# Edits to an antibody Fv directed at KaiA

The target was the C-terminal domain of the circadian clock oscillator protein KaiA from Synechocystis sp.

Target sequence (residues cited without a prefix): KPSHFYRNFSPQEKQEYLEDLSSQYREIILSYFSDEGTVNDLLDQFVNQAFFADLAISQILEIHMELMDEFSQHLKLEGRSEEVLLDYRLVLIDILAHLGEMYRRSIPR

Starting Fv (heavy chain H: and light chain L:, each numbered sequentially): VH: EVQLVESGGGLVQPGRSLRLSCAASGFSFRLRPMNWVRQAPGKGLEWVSGISAFEGETSYADSVQGRFTISRDNGKNSLYLQMNSLRAEDTALYFCAKGLYVNDGWSGWDVWGQGTMVTVSS VL: QSELTQPRSVSGSPGQSVTISCTGSSSKIGDGYYVHWYQQHPGKAPKLLISGNNRRPSGVPDRFSGSKSGNTASLTISGLQAEDEADYYCQSSNRNSPPAVFGTGTDVTVL

The predicted pose of the binder on its target:
Amino acid sequence: KPSHFYRNFSPQEKQEYLEDLSSQYREIILSYFSDEGTVNDLLDQFVNQAFFADLAISQILEIHMELMDEFSQHLKLEGRSEEVLLDYRLVLIDILAHLGEMYRRSIPR
Amino acid sequence: EVQLVESGGGLVQPGRSLRLSCAASGFSFRLRPMNWVRQAPGKGLEWVSGISAFEGETSYADSVQGRFTISRDNGKNSLYLQMNSLRAEDTALYFCAKGLYVNDGWSGWDVWGQGTMVTVSS
Amino acid sequence: QSELTQPRSVSGSPGQSVTISCTGSSSKIGDGYYVHWYQQHPGKAPKLLISGNNRRPSGVPDRFSGSKSGNTASLTISGLQAEDEADYYCQSSNRNSPPAVFGTGTDVTVL
């Protein structure tokens, strides 16, 4: 299924795929520390899409860092502390842990 | 400028066949799951058939299983529904709809066409 | 085909809130299922309002909100406006398995 892998998408397909994942990642960040009970579903959705497209982990880091840059700019304009951005690293850790578990379960026996 | 345009509807006698088409533009068609949904006049929405992204695993409502065949041509950005052995109860406006996210079969459908009318009557 | 049950109609005055329920068996809307909501104006194609129980796609006003608990999903329209007069459909889907099941539809009237 190499045609299903992100690295084999056309430039337009890559753009749309990353826009979708970035939008989902933003939703995860905004929901992670709230009382909403759906964040695990959002994590699972994101992780499944990244896993089955064989998305490089470095690309996930880029999505995270680009969003953090965006949030940093907004916090500066509002005159607010940027220390909340450190807490968002917990979201990245959680995503990477879910991916690691998917890779662990995919090892053939 | 994301668009879905259905065509191929019309008036047809029971027992006959029609083939519906859905032309897609403005998005990466092969990455999106696609679905057909119908709505009988004055009635609600009824899912008819779906096809997943890429080469596409297909699924069908019980009411059309064995009579209808969904397919996609990713090279032509087109979705099809072959409808055989048509019955009066298949009379409906037929919409195609695209999935919200790339290669995701469980999110909602964000873009719909305006539909093509199929009327099955003698 | 089993359907999800919605009230046939709901009405409210401008500025009020209305809630539409969507109920079915656990095999159609229980754990592992996600509910989406669509708005359909007369003669128009459906429009996605809510995906995944409670998420608003870009461009949907925040007066629309969704929730799911047990075998019941709900769409709430706060601050009802005249253009909200339309039919509304819930839809459930399983993360790992098509097909999607639609609800019976609800006609919302703005008084």

Nothing was measured in an assay; all structures and effects on binding were model predictions.

## Variant 1

Changing H:leucine 31 to methionine, H:tryptophan 106 to serine and L:asparagine 54 to threonine was disfavored by the calculation. H:Met31 still lay against Phe9 and Glu13, and H:Ser106 replaced packing on Gln45 with a hydrogen bond. L:Thr54 lost the hydrogen bond to Thr38, and other contacts with His4 and Gln45 lapsed. The starting design remained the running best.

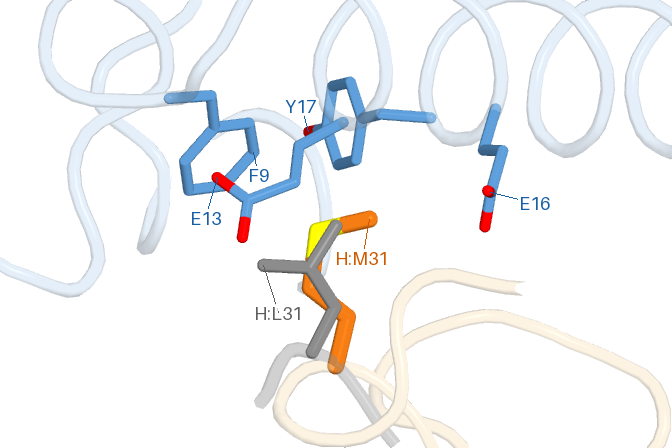
H:leucine 31 to methionine near Phe9 and Glu13, with the old side chain gray, the new one orange and target residues blue. These views use one predicted model apiece and draw its polar contacts as dashes; the description keeps to bonds found in a majority of the models.

## Variant 2

This variant combined H:arginine 32 to tyrosine, H:aspartate 104 to serine, H:tryptophan 106 to asparagine and L:proline 99 to alanine, and was disfavored. Neutral H:Tyr32 hydrogen-bonded to Glu16 where arginine had formed salt bridges with Glu16 and Asp20. H:Ser104 retained Gln45, but H:Asn106 scarcely reached it, and L:99 stayed clear of the target. Lost charge pairing and packing may both have contributed.

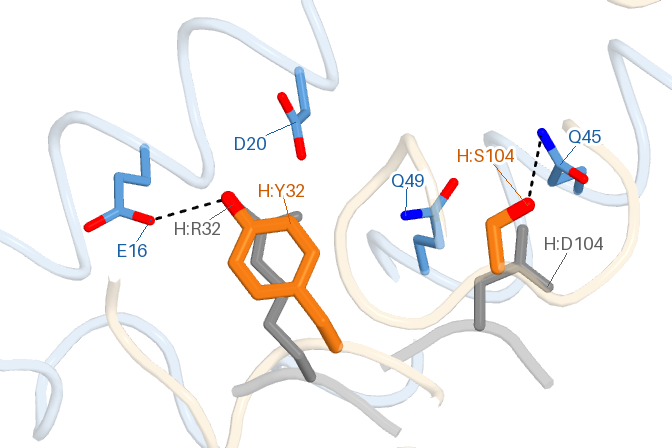
H:aspartate 104 to serine and H:arginine 32 to tyrosine, with Glu16, Asp20 and Gln45.

## Variant 3

The calculation was indifferent to H:phenylalanine 54 to tyrosine with H:aspartate 104 to tyrosine, and neither was kept. H:Tyr54 held His4 but lost Phe9. H:Tyr104 gave up the hydrogen bond to Gln45 and extended its packing to Gln24, while its loop neighbors lost contact with Gln45. Gains and losses possibly canceled.

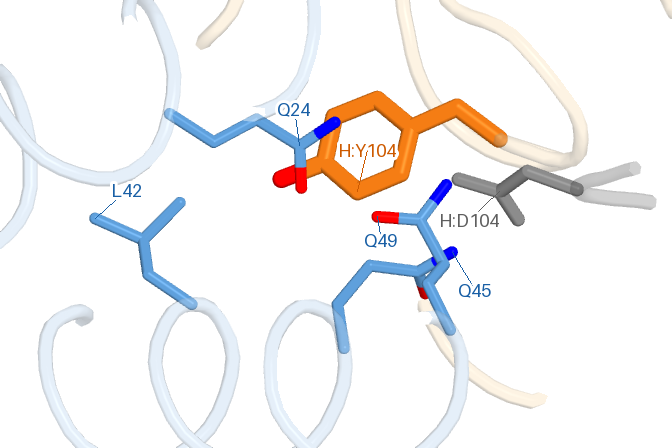
H:aspartate 104 to tyrosine, with Gln24 and Gln45.

## Variant 4

H:glutamate 55 to serine, paired with H:tryptophan 106 to asparagine, was disfavored. The shorter side chains surrendered the hydrogen bond to His4 and the packing against Gln45, respectively. A new salt bridge from L:Arg55 to Glu27 apparently did not compensate.

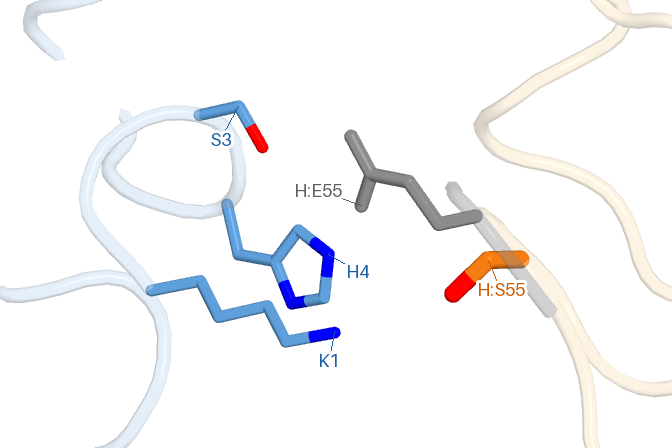
H:glutamate 55 to serine, with Lys1 and His4.

## Variant 5

H:tyrosine 101 to arginine, paired with H:tryptophan 106 to asparagine, was favored and gave a new running best. In CDR-H3, H:Tyr101 had rested against Asp20, Gln24 and Gln45. Arginine kept the packing on Asp20 and Gln24, bonded to the Asp20 backbone and formed salt bridges with Asp20 and Glu27. H:Asn106 made no lasting contact, so a long cation meeting an acidic helix face was the likelier explanation, although neither edit was tested alone.

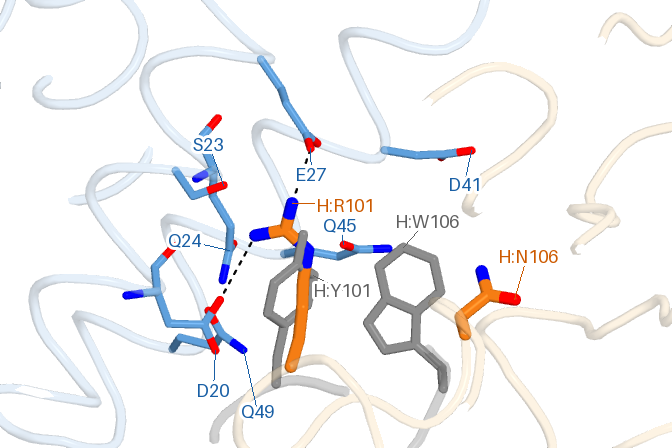
H:tyrosine 101 to arginine and H:tryptophan 106 to asparagine, with Asp20, Glu27 and Gln45.

## Variant 6

The edits were H:leucine 31 to histidine, H:glutamate 55 to tyrosine, H:arginine 101 to leucine and L:tyrosine 34 to lysine. The calculation strongly disfavored them. The Fv could not be placed reliably, leaving its new contacts unknown. The replaced residues had supplied packing on Phe9, salt bridges to Asp20 and Glu27, and hydrogen bonds to His4 and Asp41.

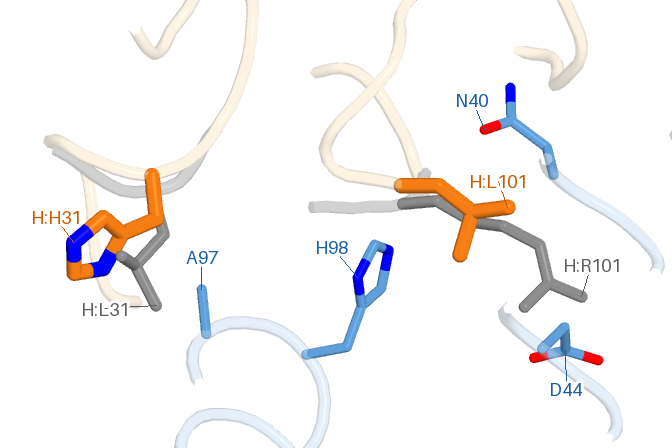
H:arginine 101 to leucine and H:leucine 31 to histidine, with the old binder overlaid on the new pose near Asn40, Asp44, Ala97 and His98.

## Variant 7

H:aspartate 104 to serine and H:serine 107 to asparagine together made no appreciable difference, and the running best stood. H:Ser104 packed and hydrogen-bonded with Gln45, which aspartate had only grazed, while H:Asn107 came just within reach of it. The light chain meanwhile lost polar contacts with Asp41, perhaps offsetting the gain.

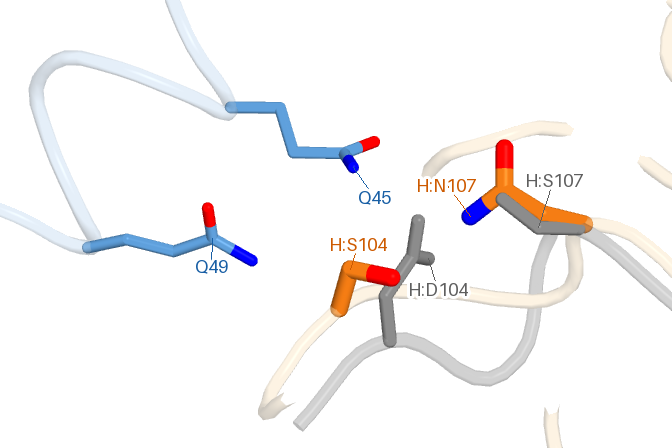
H:aspartate 104 to serine and H:serine 107 to asparagine, with Gln45 and Gln49.

## Variant 8

H:arginine 32 to tyrosine, H:aspartate 104 to serine, H:glycine 105 to tyrosine and H:serine 107 to asparagine were introduced together. Favored by the calculation, this variant became the running best. Where glycine had made no stable contact, H:Tyr105 packed against Gln45 and hydrogen-bonded to Asn48. H:Asn107 bonded to Gln45, H:Ser104 sat free, and H:Tyr32 replaced the Glu16 salt bridge with a hydrogen bond. Comparison with variant 7 pointed to one or both tyrosines, whose rings offer packing surface along with a polar tip.

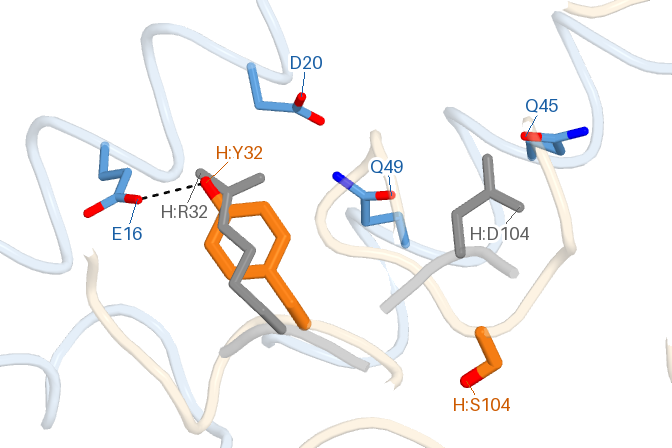
H:arginine 32 to tyrosine and H:aspartate 104 to serine, with Glu16, Asp20 and Gln45.

## Variant 9

The combination of H:arginine 101 to tyrosine, L:arginine 55 to lysine and L:arginine 95 to tyrosine was strongly disfavored. H:Tyr101 touched Asp20 and Ser23 but could not reproduce the salt bridges, and H:Tyr105 lost its contacts. L:Lys55 preserved the pairing with Glu27, and L:Tyr95 spread from Asp41 onto Asp44 and Gln45. Removing positive charge opposite an acidic surface was a plausible cause.

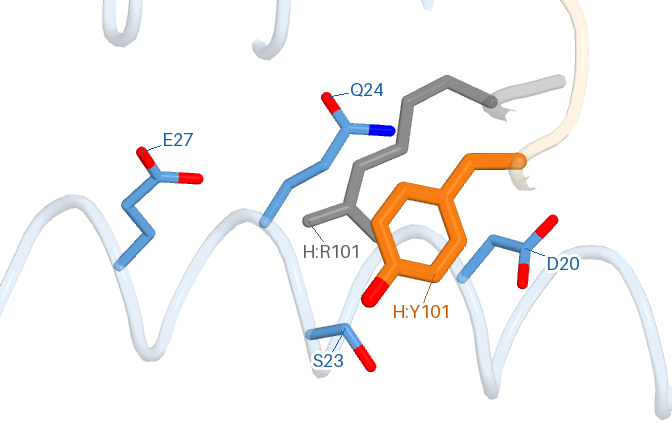
H:arginine 101 to tyrosine, with Asp20, Ser23 and Glu27.

## Variant 10

This variant carried H:leucine 31 to histidine, H:tyrosine 32 to histidine, H:arginine 101 to asparagine and L:arginine 55 to histidine. It was disfavored by a wide margin, and no dependable binding geometry emerged. The edits removed the arginines paired with Asp20 and Glu27 and put a polar ring where leucine had met Phe9 and Tyr17; their effects could not be separated.

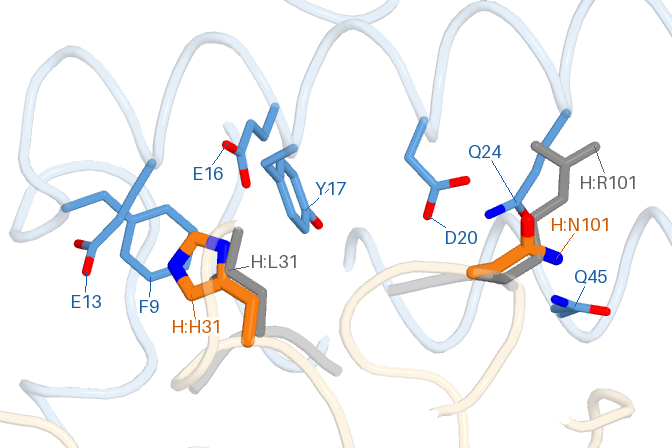
H:arginine 101 to asparagine and H:leucine 31 to histidine, with Phe9, Tyr17 and Asp20.

## Variant 11

H:glycine 56 to aspartate, H:leucine 100 to lysine and L:isoleucine 29 to leucine were, as a set, heavily disfavored. The original residues had little or no target contact. H:Asp56 gained a salt bridge to Lys1, while the other new side chains stayed off the target. However, H:Phe54 lost Phe52 and H:Val102 lost Asp20, suggesting an indirect disturbance of the loops.

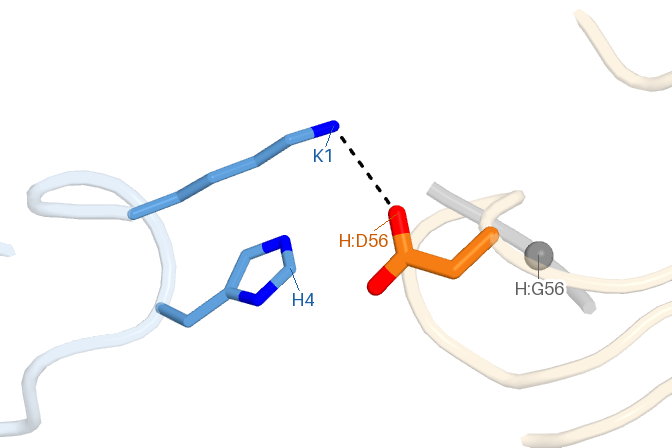
H:glycine 56 to aspartate, with Lys1 and His4.

## Variant 12

With H:leucine 31 to tyrosine and L:tyrosine 34 to histidine, the design was strongly disfavored. Its placement was too uncertain to assign contacts. H:Leu31 had fitted against Phe9, Glu13 and Tyr17, where tyrosine may have been too bulky. Histidine may also have failed to replace the packing and hydrogen bond of L:Tyr34 at Asp41.

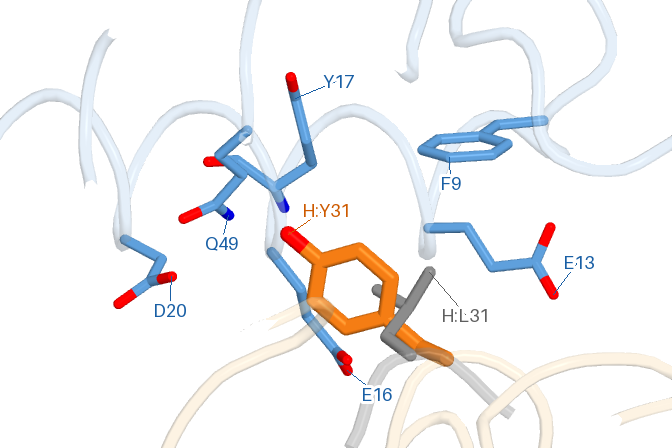
H:leucine 31 to tyrosine, with Phe9, Glu13 and Tyr17.

## Variant 13

The edits were H:phenylalanine 27 to histidine, H:phenylalanine 54 to histidine, H:arginine 101 to threonine and L:asparagine 53 to glycine. The calculation disfavored them heavily, and the Fv shifted on the target. H:Thr101 touched Asp20 and bonded to Gln49, but the salt bridges were gone, as was the hold of H:Val102 on Asp20. H:His54 kept His4 and Phe9 but lost Phe52. The other edited positions remained marginal.

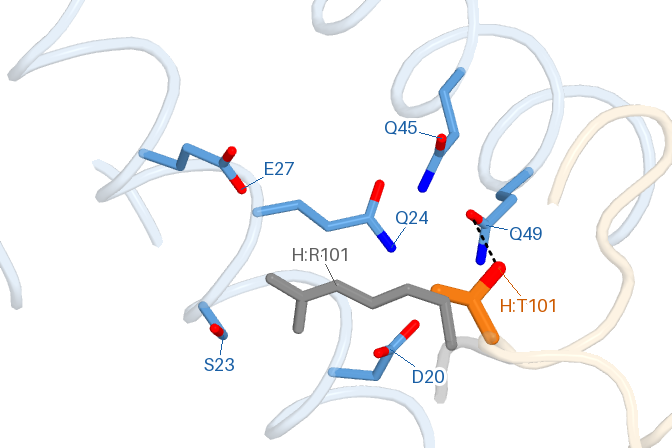
H:arginine 101 to threonine, with Asp20, Glu27 and Gln49.

## Variant 14

H:tryptophan 109 to phenylalanine with L:proline 99 to aspartate was neither favored nor disfavored, and was not carried forward. Neither position engaged the target before or after. H:Tyr105 lost Gln45 and Asn48 while H:Ser104 took up Gln45, suggesting that the loop had alternative ways to meet this patch.

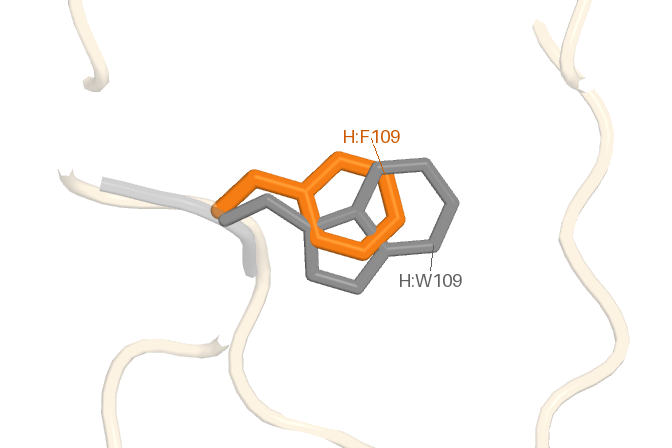
H:tryptophan 109 to phenylalanine, with no target residue near enough to draw.

## Variant 15

Combining H:arginine 101 to serine, H:valine 102 to leucine, H:tyrosine 105 to alanine and L:tyrosine 34 to asparagine gave a disfavored design. H:Ser101 offered Asp20 only a hydrogen bond, and H:Leu102 kept valine's packing without its backbone bond to Asp20. H:Ala105 hardly reached Gln45, and L:Asn34 let go of Asp41. Every edited site lost something, so the cost may have been shared.

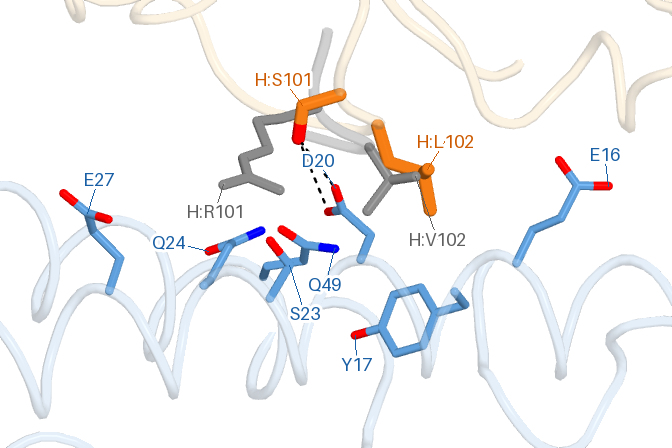
H:valine 102 to leucine and H:arginine 101 to serine, with Tyr17, Asp20 and Glu27.

## Variant 16

H:leucine 100 to lysine and L:isoleucine 29 to leucine, now without the edit at H:56, were disfavored. Both positions still had little or no target contact, yet the backbone bond from H:Val102 to Asp20 again disappeared, possibly through altered loop support. The milder penalty than in variant 11 implied that H:Asp56 had added harm there despite its salt bridge.

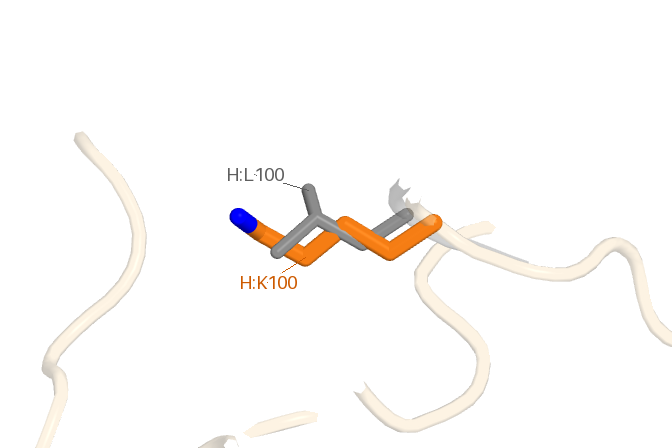
H:leucine 100 to lysine, with no target residue near enough to draw.

## Variant 17

This variant changed H:tyrosine 32 to arginine, H:valine 102 to isoleucine and H:tyrosine 105 to alanine. The calculation disfavored it. H:Arg32 regained the Glu16 salt bridge, and H:Ile102 retained valine's contacts while adding Gln49. H:Ala105 lost the Asn48 bond and most contact with Gln45, making it the most evident, though unproven, source of the penalty.

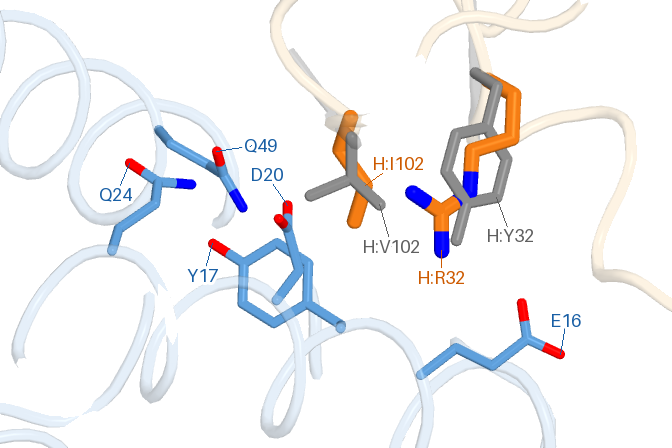
H:valine 102 to isoleucine and H:tyrosine 32 to arginine, with Glu16, Tyr17 and Asp20.

## Variant 18

L:tyrosine 33 to serine, L:arginine 95 to lysine and L:asparagine 96 to glycine were jointly favored and entered the running best. In CDR-L3, L:Lys95 formed a salt bridge with Asp41, against which arginine had only packed. L:33 and L:96 had no persistent contact in either form, but neighboring L:Tyr34 gained a bond to the Leu42 backbone. Better charge pairing or an adjustment of the loops could have been responsible.

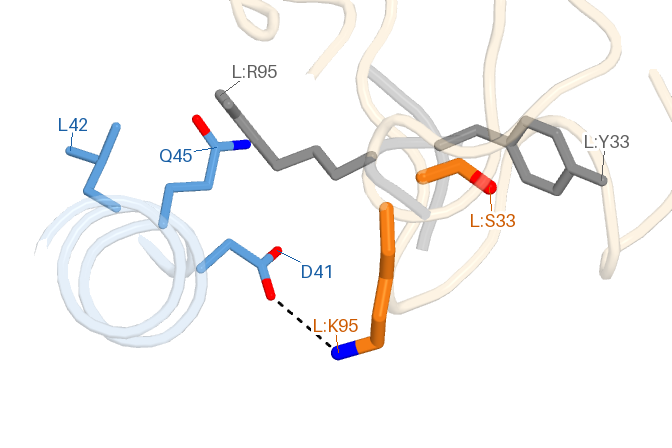
L:arginine 95 to lysine and L:tyrosine 33 to serine, with Asp41, Leu42 and Gln45.

## Final design and target preferences

Variant 18, which accumulated the edits of variants 5, 8 and 18, was the best overall. The calculation strongly favored it over the start and predicted its interface with confidence.

Final sequence: VH: EVQLVESGGGLVQPGRSLRLSCAASGFSFRLYPMNWVRQAPGKGLEWVSGISAFEGETSYADSVQGRFTISRDNGKNSLYLQMNSLRAEDTALYFCAKGLRVNSYNNGWDVWGQGTMVTVSS VL: QSELTQPRSVSGSPGQSVTISCTGSSSKIGDGSYVHWYQQHPGKAPKLLISGNNRRPSGVPDRFSGSKSGNTASLTISGLQAEDEADYYCQSSNKGSPPAVFGTGTDVTVL

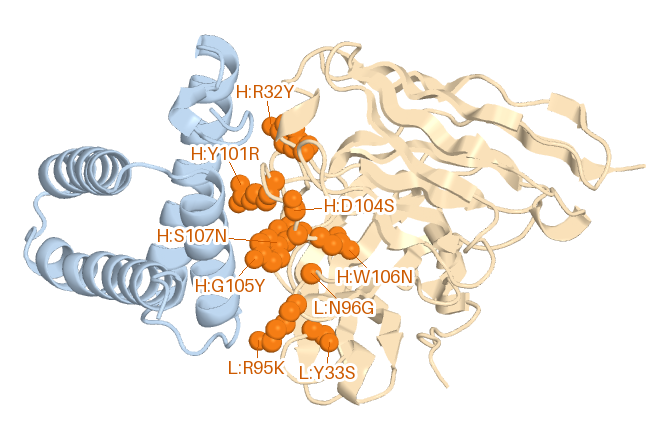
The final complex, with the target pale blue, the binder pale orange and side chains differing from the start as orange spheres.

Because edits came in groups, preferences at single positions remained inferences. The predictions favored long cations facing the acidic helices: H:Arg101 at Asp20 and Glu27, L:Arg55 at Glu27, and L:Lys95 at Asp41. They favored nonpolar packing around Phe9, Tyr17 and Phe52, supplied by H:Leu31, H:Phe54 and H:Val102, whose backbone also bonded to Asp20. Tyrosines and amides suited the polar surfaces, with H:Tyr32 at Glu16, H:Tyr105 and H:Asn107 around Gln45, H:Asn103 at Gln49, and L:Tyr34 near Asp41. H:Ser28 and H:Arg30, never edited, held Glu16 and Glu13.

The predictions disfavored every combination that replaced H:Arg101 with a neutral residue, substituted H:Leu31 or L:Tyr34, shortened H:Tyr105 to alanine or put lysine at H:100, and those with a ring at H:31 fared especially poorly. An added salt bridge was not enough when the surrounding packing and hydrogen bonds were lost.